# Side-chain chemistry at an antibody interface with a BrnT family toxin

The site studied here, on a BrnT family toxin from Cysteiniphilum, posed a problem of mixed chemistry. Nonpolar side chains on its strands and a neighbouring helix lay close to both acidic and basic groups, so a binder had to cover greasy surface without leaving charges buried and unpaired. An antibody Fv was varied in steps, each applied to and compared with the working design, the best obtained up to that point. None of these molecules was made or assayed, and all structures and effects on binding were computed.

Target sequence: MFEWDEKKNKQLKQERHISFEQIVTAIENGDLLAIDDNVNHPNQSILRVRIGDYVYSVATEQRNNNLRLITAYADRKQTKRFGGDTNA

Starting Fv: VH: QVQLKQSGAELMKPGASVKISCKATGYTFRIYAMEWVKQRPGHGLEWIGEIYTGLGGTNYNEKFKGKATLTADTSSNTAYMQLSSLTSEDSAVYYCARYIVVFVGGQLVPELDFWGQGTSVTVSS VL: DIQLTQSPASLSASVGETVTITCRASGNYTSYSAWYQQKQGKSPQLLVYNADTLTDGVPSRFSGSGSGTQYSLKINSLQPEDFGNYYCQHRRNELYTFGGGTKLELK

Computed backbone of the complex, before any changes:
């Protein structure tokens, strides 16, 4: 299952207007576009998640049978990669 | 019941272009990527590239840049691959396959779970 | 670029034998690996994904294993229907690579 730090989730809601709940909903709806390595953190993967016309990058780490969501941000480079943001 | 149905066999002359279709039924087309794979007799499987059908972005194996062009039409749930400047090395069976992600043991894992029947392209000498 | 070295290229075995096919990646990395079976005139079919997870309907005599750069497909108690071609596949980031294949001939 998915897990996260609720303090971080509240911070993301306030500062980036995104929640881990929205990210999980997008994944469950099939909007997970890619799973990439995190070169700087070998134990982590970066999910590329579509929400609307944007792609969010979500740092994650496996915790036993759970996937921990660490942080998330709208990613302009990844949005261009997958064909989003018609205003590019 | 997921199905990927590809267009029929093509006999082509060198230097021509060909466009292969892959029509999807049984699932929401815009939410899964479509992968394309080449198979020549005795040469195994080669990944050509992928298209993210909802957003239209593409990603190609470097070997096939300039050779293959991937597109998708969400109104007909059909993915396309165009091969340009055909040579005898392009004679092969071409497959489309659906990319999905499954959740296994705390990991999200990609796989190619359904494949089209293949499209044979023969380039005459 | 990642290259996969699959061995052996060809393998003959009798019914009831155990065979192992190996796949070695050219780089040290975290990747997703899978094994496909292709019978003559058919599309490839996924047997194993995530190194060791069997696709639904695959007999338990098949097993996958490995991590890092080395992966194996093992077939216990080989059956006549197991002959055909086997391909390993790795995905790393946005790249997919297939091994060269193994032709399994049943004697």
């Amino acid at each position: 299952m998915f897990e996260w730090d609720e303090k971080k989730n509240k911070q993301l809601k306030q500062e980036r207007h995104i929640s881990f709940e929205q990210i999980v909903t997008a994944i469950e709806n099939g909007d997970l576009l890619a799973i990439d390595d995190n070169v700087n953190h070998p134990n982590q993967s970066i999910l590329r998640v579509r929400i609307g016309d944007y792609v969010y990058s979500v740092a994650t780490e496996q915790r036993n049978n759970n996937l921990r969501l660490i942080t998330a941000y709208a990613d302009r480079k990844q949005t261009k990669r997958f064909g989003g943001d018609t205003n590019a | 019941q997921v199905q990927l149905k590809q267009s029929g066999a093509e006999l082509m002359k060198p230097g021509a272009s060909v466009k292969i279709s892959c029509k999807a039924t049984g699932y929401t087309f815009r939410i899964y990527a479509m992968e394309w794979v080449k198979q020549r007799p005795g040469h195994g499987l080669e990944w050509i590239g992928e298209i993210y059908t909802g957003l239209g972005g593409t990603n190609y194996n470097e070997k096939f840049k300039g050779k293959a062009t991937l597109t998708a039409d969400t109104s007909s749930n059909t993915a396309y691959m165009q091969l340009s400047s055909l040579t005898s090395e392009d004679s092969a069976v071409y497959y489309c396959a659906r990319y999905i992600v499954v959740f296994v043991g705390g990991q999200l894992v990609p796989e190619l779970d359904f494949w089209g029947q293949g499209t044979s392209v023969t380039v005459s000498s | 670029d990642i290259q996969l070295t699959q061995s052996p290229a060809s393998l003959s075995a009798s019914v009831g034998e155990t065979v192992t096919i190996t796949c070695r990646a050219s780089g040290n990395y975290t990747s997703y690996s899978a094994w496909y079976q292709q019978k003559q005139g058919k599309s490839p079919q996924l047997l194993v994904y995530n190194a060791d997870t069997l696709t639904d309907g695959v007999p338990s005599r098949f097993s996958g294993s490995g991590s890092g750069t080395q992966y194996s497909l093992k077939i216990n108690s080989l059956q006549p229907e197991d002959f055909g071609n086997y391909y390993c596949q790795h995905r790393r980031n946005e790249l997919y690579t297939f091994g060269g294949g193994t032709k399994l001939e049943l004697k």

The prefixes H: and L: mark the binder's heavy and light chains, and unprefixed residues belong to the target. Numbering runs sequentially along each chain.

## The light-chain CDR3

The first step was L:Arg91Tyr. The arginine had donated a hydrogen bond to the backbone of Ile35, while lying near the like charge of Arg81. The substitution was predicted to be deleterious. No reliable binding arrangement emerged, suggesting that the backbone bond was worth more than relief from repulsion.

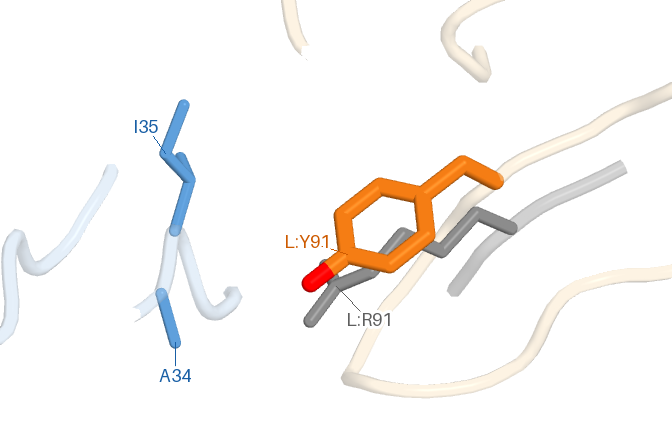
L:Arg91Tyr beside Ala34 and Ile35, with the old side chain in gray, the new one in orange and target residues in blue. Dashes in these pictures mark polar contacts in a single prediction; the discussion ignores those that don't recur across predictions.

L:Glu94Val replaced a glutamate that had lain against Arg81 and formed a salt bridge with it. The modelled interaction became much weaker, and the Fv could not be placed with confidence. A short, uncharged valine presumably left the arginine without a partner.

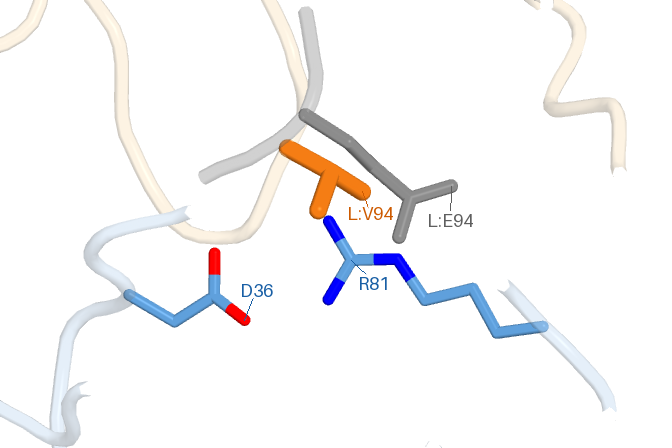
L:Glu94Val near Asp36 and Arg81.

## The heavy-chain loops, the strands and Phe82

H:Val101Ile lengthened a CDR3 side chain that had rested on Leu32. This was predicted to improve binding greatly, and the variant became the working design. Isoleucine kept Leu32 and also reached Ala34 and Ile35, while H:Tyr52 gained contact with Leu33 and L:Asn93 with Asp36. The added carbon probably filled spare room over the nonpolar strand.

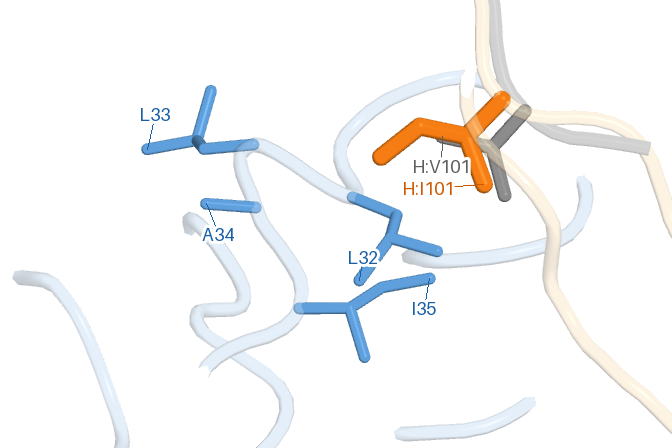
H:Val101Ile with Leu32, Leu33, Ala34 and Ile35.

In H:Ile31Ala/H:Leu108Arg, the isoleucine had touched Gly30, and the leucine had sat among Leu32, Ile35, Leu47 and Leu67. The pair was predicted to be strongly deleterious, and no dependable complex was obtained. Burying a charge in that hydrophobic patch was a plausible cause, although the two substitutions were not separated.

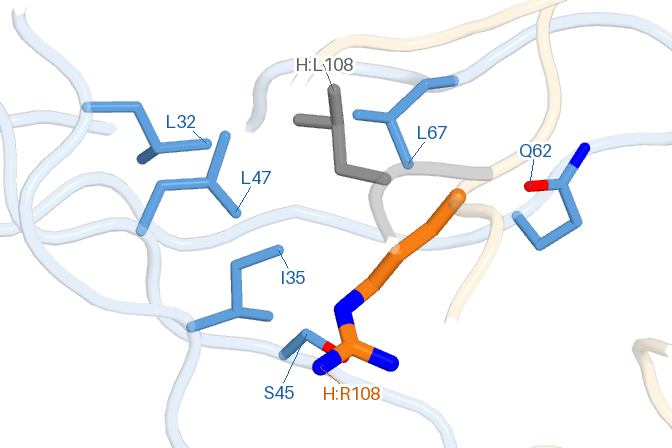
H:Leu108Arg among Leu32, Ile35, Leu47 and Leu67.

The next step combined H:Leu55Trp/H:Pro110Ile/L:Asn93Phe. The leucine had covered Arg50 and Phe82 through Gly84, and the proline had grazed Ile35. The asparagine had met Asp36 and Asp37, hydrogen bonding to the latter's backbone. Predicted binding was severely impaired, with no trustworthy placement of the Fv. Crowding by larger side chains or loss of the hydrogen bond could each have contributed.

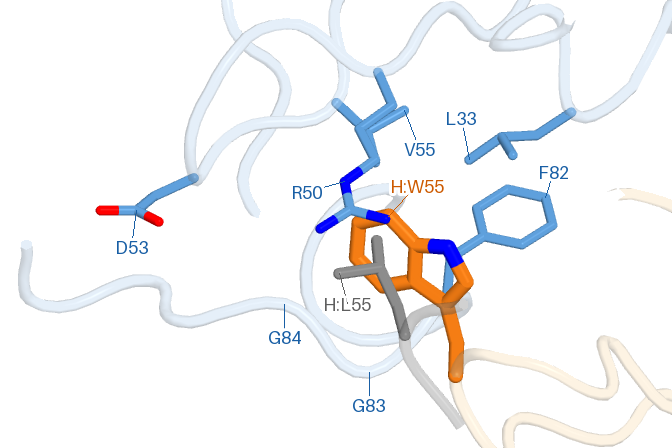
H:Leu55Trp near Arg50, Phe82, Gly83 and Gly84.

H:Gly57Tyr added a ring to a CDR2 residue whose backbone had hydrogen bonded to that of Phe82. The modelled interaction weakened sharply, and the docking became uncertain. So close an approach of the main chains may have required glycine's small size or conformational freedom.

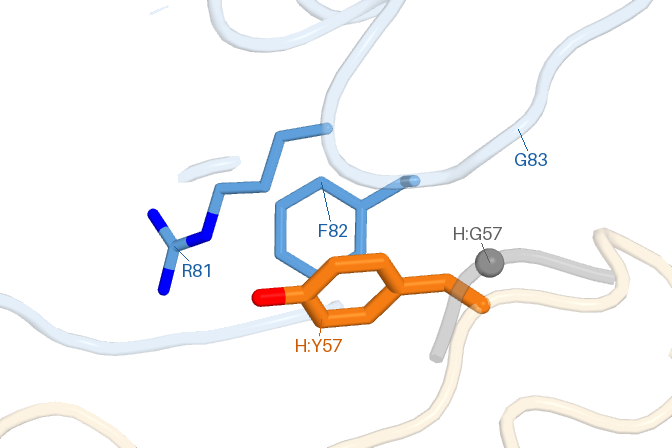
H:Gly57Tyr beside Arg81, Phe82 and Gly83.

H:Tyr52Ile exchanged the ring that had lain against Leu33 and Phe82 for a branched aliphatic group. It was predicted to be highly deleterious, and no convincing complex formed. Hydrophobicity alone seemed insufficient here, perhaps because isoleucine lacked the ring's reach and flat face.

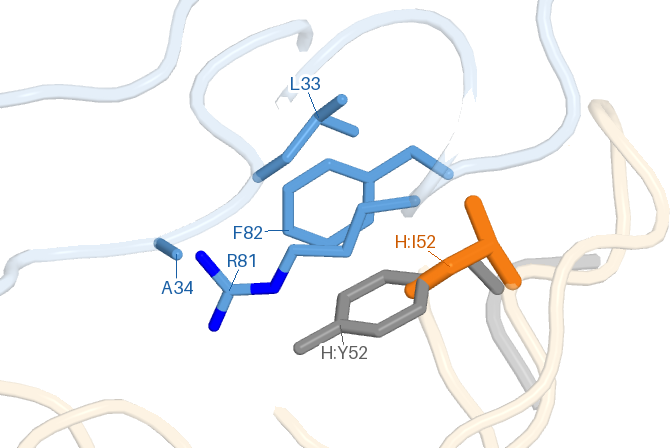
H:Tyr52Ile near Leu33, Ala34, Arg81 and Phe82.

H:Gly56Gln/H:Leu108Ser altered a glycine at the edge of Phe82 and the leucine in the hydrophobic patch. Together they were predicted to impair binding heavily. Glutamine still only brushed Phe82, serine kept Ile35 but lost Leu32, Leu47 and Leu67, and H:Tyr52 left Leu33. Uncovering the patch was the likelier explanation, though losing the glycine could also have strained CDR2.

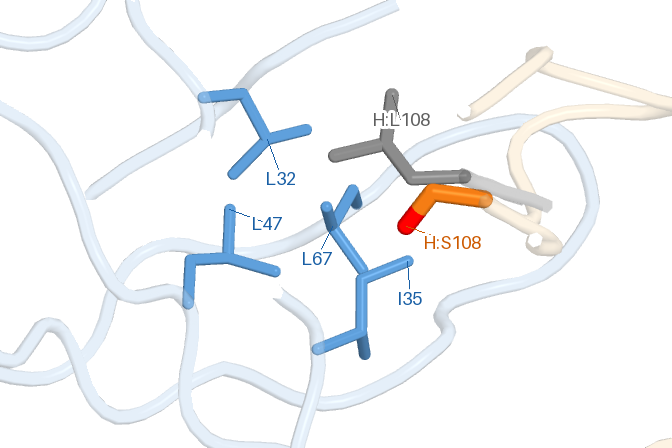
H:Leu108Ser with Leu32, Ile35, Leu47 and Leu67.

## Around Asp37, Arg81 and Gln62

H:Ala33Leu/L:Thr30Lys/L:Arg92Met involved an alanine without a stable target contact, a threonine that had skimmed Asp37, and an arginine salt-bridged to Asp37. The combination was predicted to be beneficial and was carried forward. Leucine now met Phe82, lysine hydrogen bonded to Ser45, and methionine made only a glancing contact with Asp37. Elsewhere, H:Glu50 paired with Arg81, H:Tyr52 hydrogen bonded to Arg50 and H:Tyr99 reached Ala34, while H:Leu55 lost Phe82 and Gly84, and H:Phe103 lost Phe2. The gains apparently outweighed these losses and the missing salt bridge, but no single substitution could be credited.

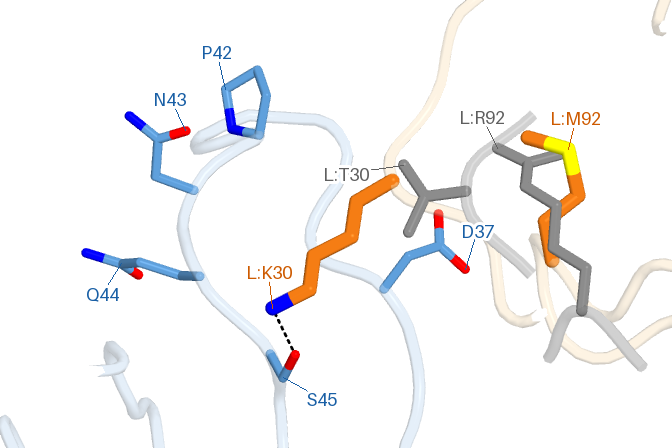
L:Thr30Lys/L:Arg92Met near Asp37, Gln44 and Ser45.

H:Thr58Tyr enlarged a residue that had only marginally contacted Arg81. The modelled interaction grew weaker. A backbone hydrogen bond to Arg81 appeared and L:Tyr29 reached Val39, but H:Gly57 lost its bond to Phe82, H:Leu55 left Arg50 and H:Ile31 left Gly30. The ring may have shifted CDR2 at a net cost.

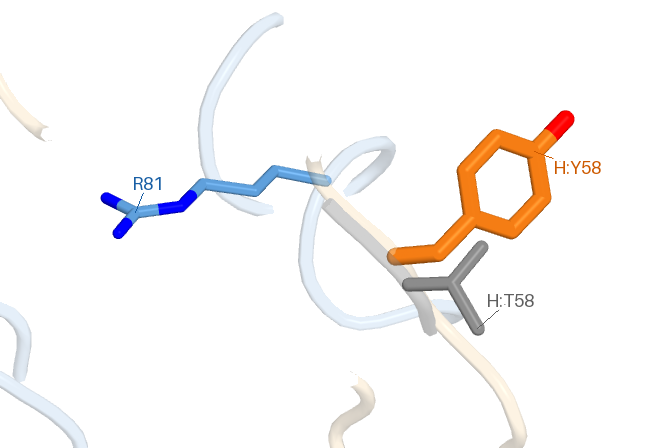
H:Thr58Tyr beside Arg81.

In H:Ile101Pro/H:Gly106Ser/L:Asn93Ile, the isoleucine had covered Leu32, Ala34 and Ile35. The glycine had lightly touched Gln62 and Asn64 through Leu67, and the asparagine's backbone had bonded to Asp37. A large loss of binding was predicted, and the Fv found no well-defined position. Proline might have distorted CDR3 and given up strand packing, but the other substitutions could have shared responsibility.

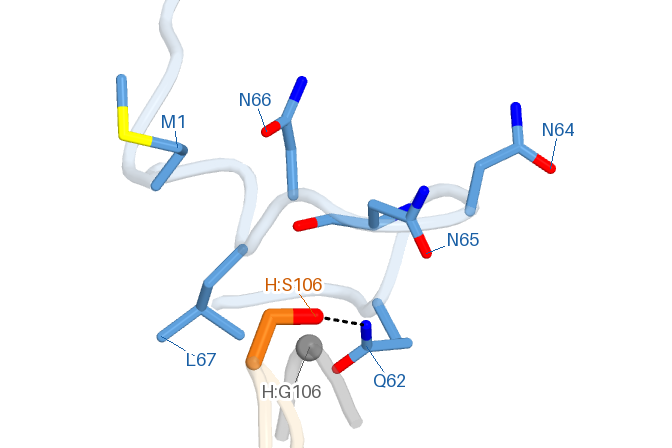
H:Gly106Ser near Gln62, Asn64, Asn65, Asn66 and Leu67.

## The heavy-chain loop tips and nearby charges

H:Leu55Met changed the side chain resting on Arg50 and Gly83. It was predicted to be neutral and was not kept. Methionine retained those contacts and added Phe82 and Gly84, so extra coverage at this edge seemed to be worth little.

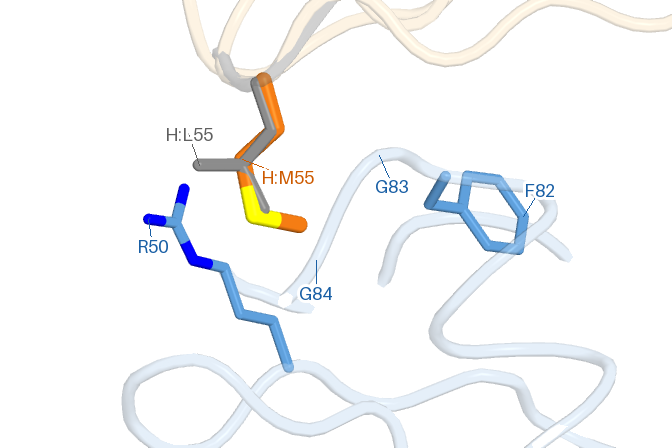
H:Leu55Met with Arg50, Phe82, Gly83 and Gly84.

H:Phe103Val shortened the CDR3 residue that had leaned on Met1. The modelled interaction was essentially unchanged, and the working design stood. Valine had no persistent target contact, and H:Gly105 and H:Gln107 lost their hydrogen bonds to Gln62. These interactions therefore appeared to contribute little.

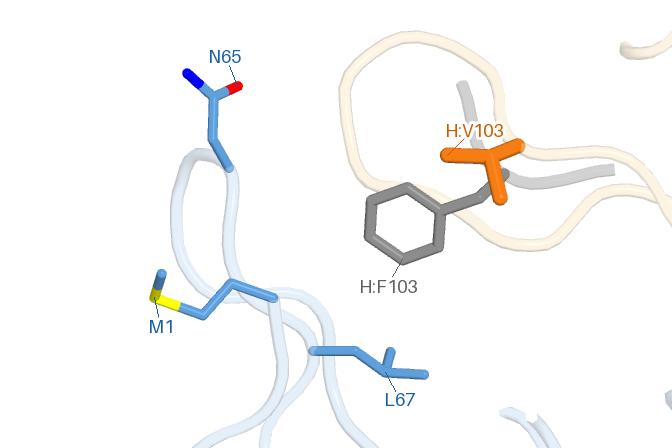
H:Phe103Val near Met1, Asn65 and Leu67.

H:Phe103Glu/L:Glu94Tyr changed the same Met1 contact together with the light-chain glutamate. By then, that glutamate bridged Arg48 and Arg81 and hydrogen bonded to Gln78, despite the nearby Asp36. The pair was predicted to be strongly deleterious. Tyrosine packed against Asp36 and Arg81 and hydrogen bonded to Arg48 and Gln78, but could form no salt bridges. H:Glu103 still touched Met1, H:Leu108 gained Phe2, and the Gln62 bonds disappeared. Given the earlier L:Glu94Val result, the lost light-chain charge was the probable cause, although a cost from H:Glu103 was not excluded.

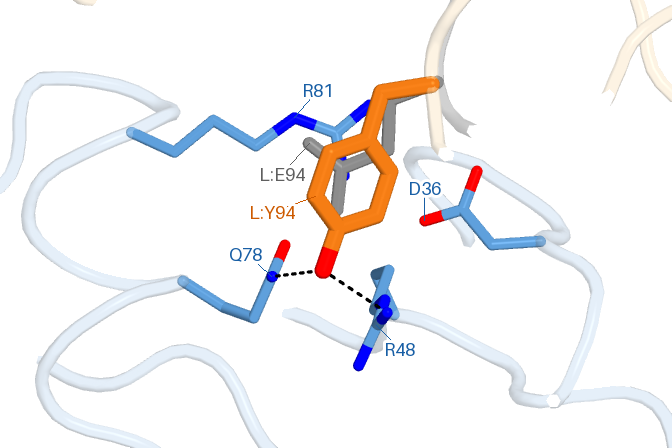
L:Glu94Tyr among Asp36, Arg48, Gln78 and Arg81.

H:Ile31Lys/H:Ile100Asn replaced one isoleucine that had contacted Gly30 and another with no lasting target contact. The modelled interaction became stronger, and both substitutions entered the working design. Lysine formed a salt bridge with Asp31, whereas asparagine remained without a target partner. L:Tyr29 gained Val39, and L:Arg91 lost a salt bridge it had acquired with Asp36. The new charge pair offered the simplest explanation, but an indirect effect of H:Asn100 on its loop remained possible.

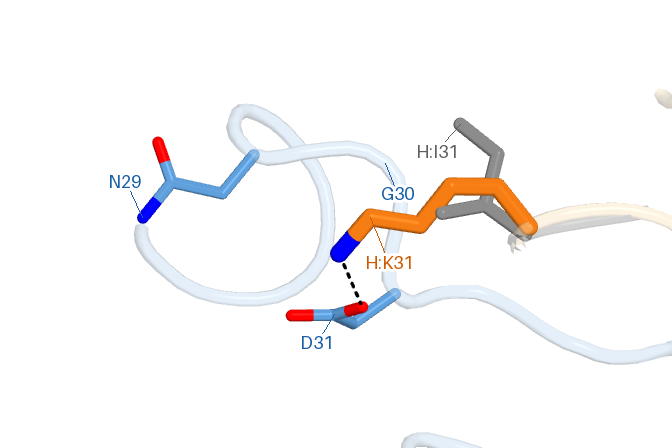
H:Ile31Lys beside Asn29, Gly30 and Asp31.

H:Leu55Met/H:Phe103Val combined two earlier substitutions, where leucine had touched Arg50 and Gly83, and phenylalanine Met1 and Leu67. The predicted effect was neutral, so neither was retained. Methionine again added Phe82 and Gly84, and valine kept only Met1. Hydrogen bonds formed from H:Thr58 to Arg81, H:Gly106 to Gln62 and L:Lys30 to Ser45, the last having lapsed in the working design. H:Gly105 and H:Gln107 released Gln62, and H:Leu108 left Leu32. These exchanges seemed roughly to cancel.

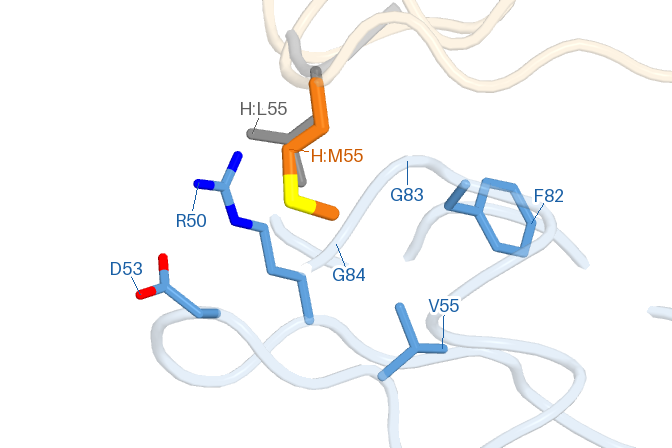
H:Leu55Met near Arg50, Phe82, Gly83 and Gly84.

## The interface as a whole

The best design carried H:Ile31Lys/H:Ala33Leu/H:Ile100Asn/H:Val101Ile/L:Thr30Lys/L:Arg92Met. Its interface was modelled with confidence, and it was predicted to bind far better than the starting Fv.

Best design: VH: QVQLKQSGAELMKPGASVKISCKATGYTFRKYLMEWVKQRPGHGLEWIGEIYTGLGGTNYNEKFKGKATLTADTSSNTAYMQLSSLTSEDSAVYYCARYNIVFVGGQLVPELDFWGQGTSVTVSS VL: DIQLTQSPASLSASVGETVTITCRASGNYKSYSAWYQQKQGKSPQLLVYNADTLTDGVPSRFSGSGSGTQYSLKINSLQPEDFGNYYCQHRMNELYTFGGGTKLELK

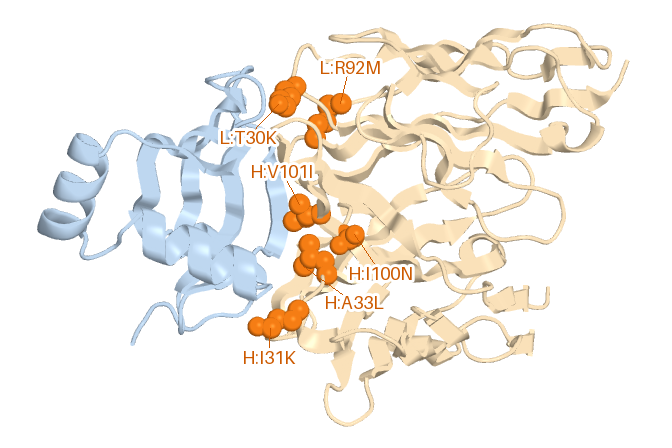
The whole final complex, with the target in pale blue, the binder in pale orange and side chains that differ from the start as orange spheres.

The predictions favored aliphatic cover for the surface formed by Leu32, Ala34, Ile35, Leu47 and Leu67, with isoleucine at H:101 and, on less direct evidence, leucine at H:108. Around Phe82 they favored tyrosine at H:52 and glycine at H:57. Among charged groups, they favored glutamate at L:94 facing Arg48 and Arg81, and arginine over tyrosine at L:91. Leucine at H:33 against Phe82 and lysine at H:31 opposite Asp31 were supported only as parts of combinations.

Methionine at H:55 and valine at H:103 were tolerated without predicted gain. The changes to avoid were removal of the L:94 charge, aromatic bulk at H:57 or H:58, loss of the H:52 ring and, probably, polar or charged residues at H:108.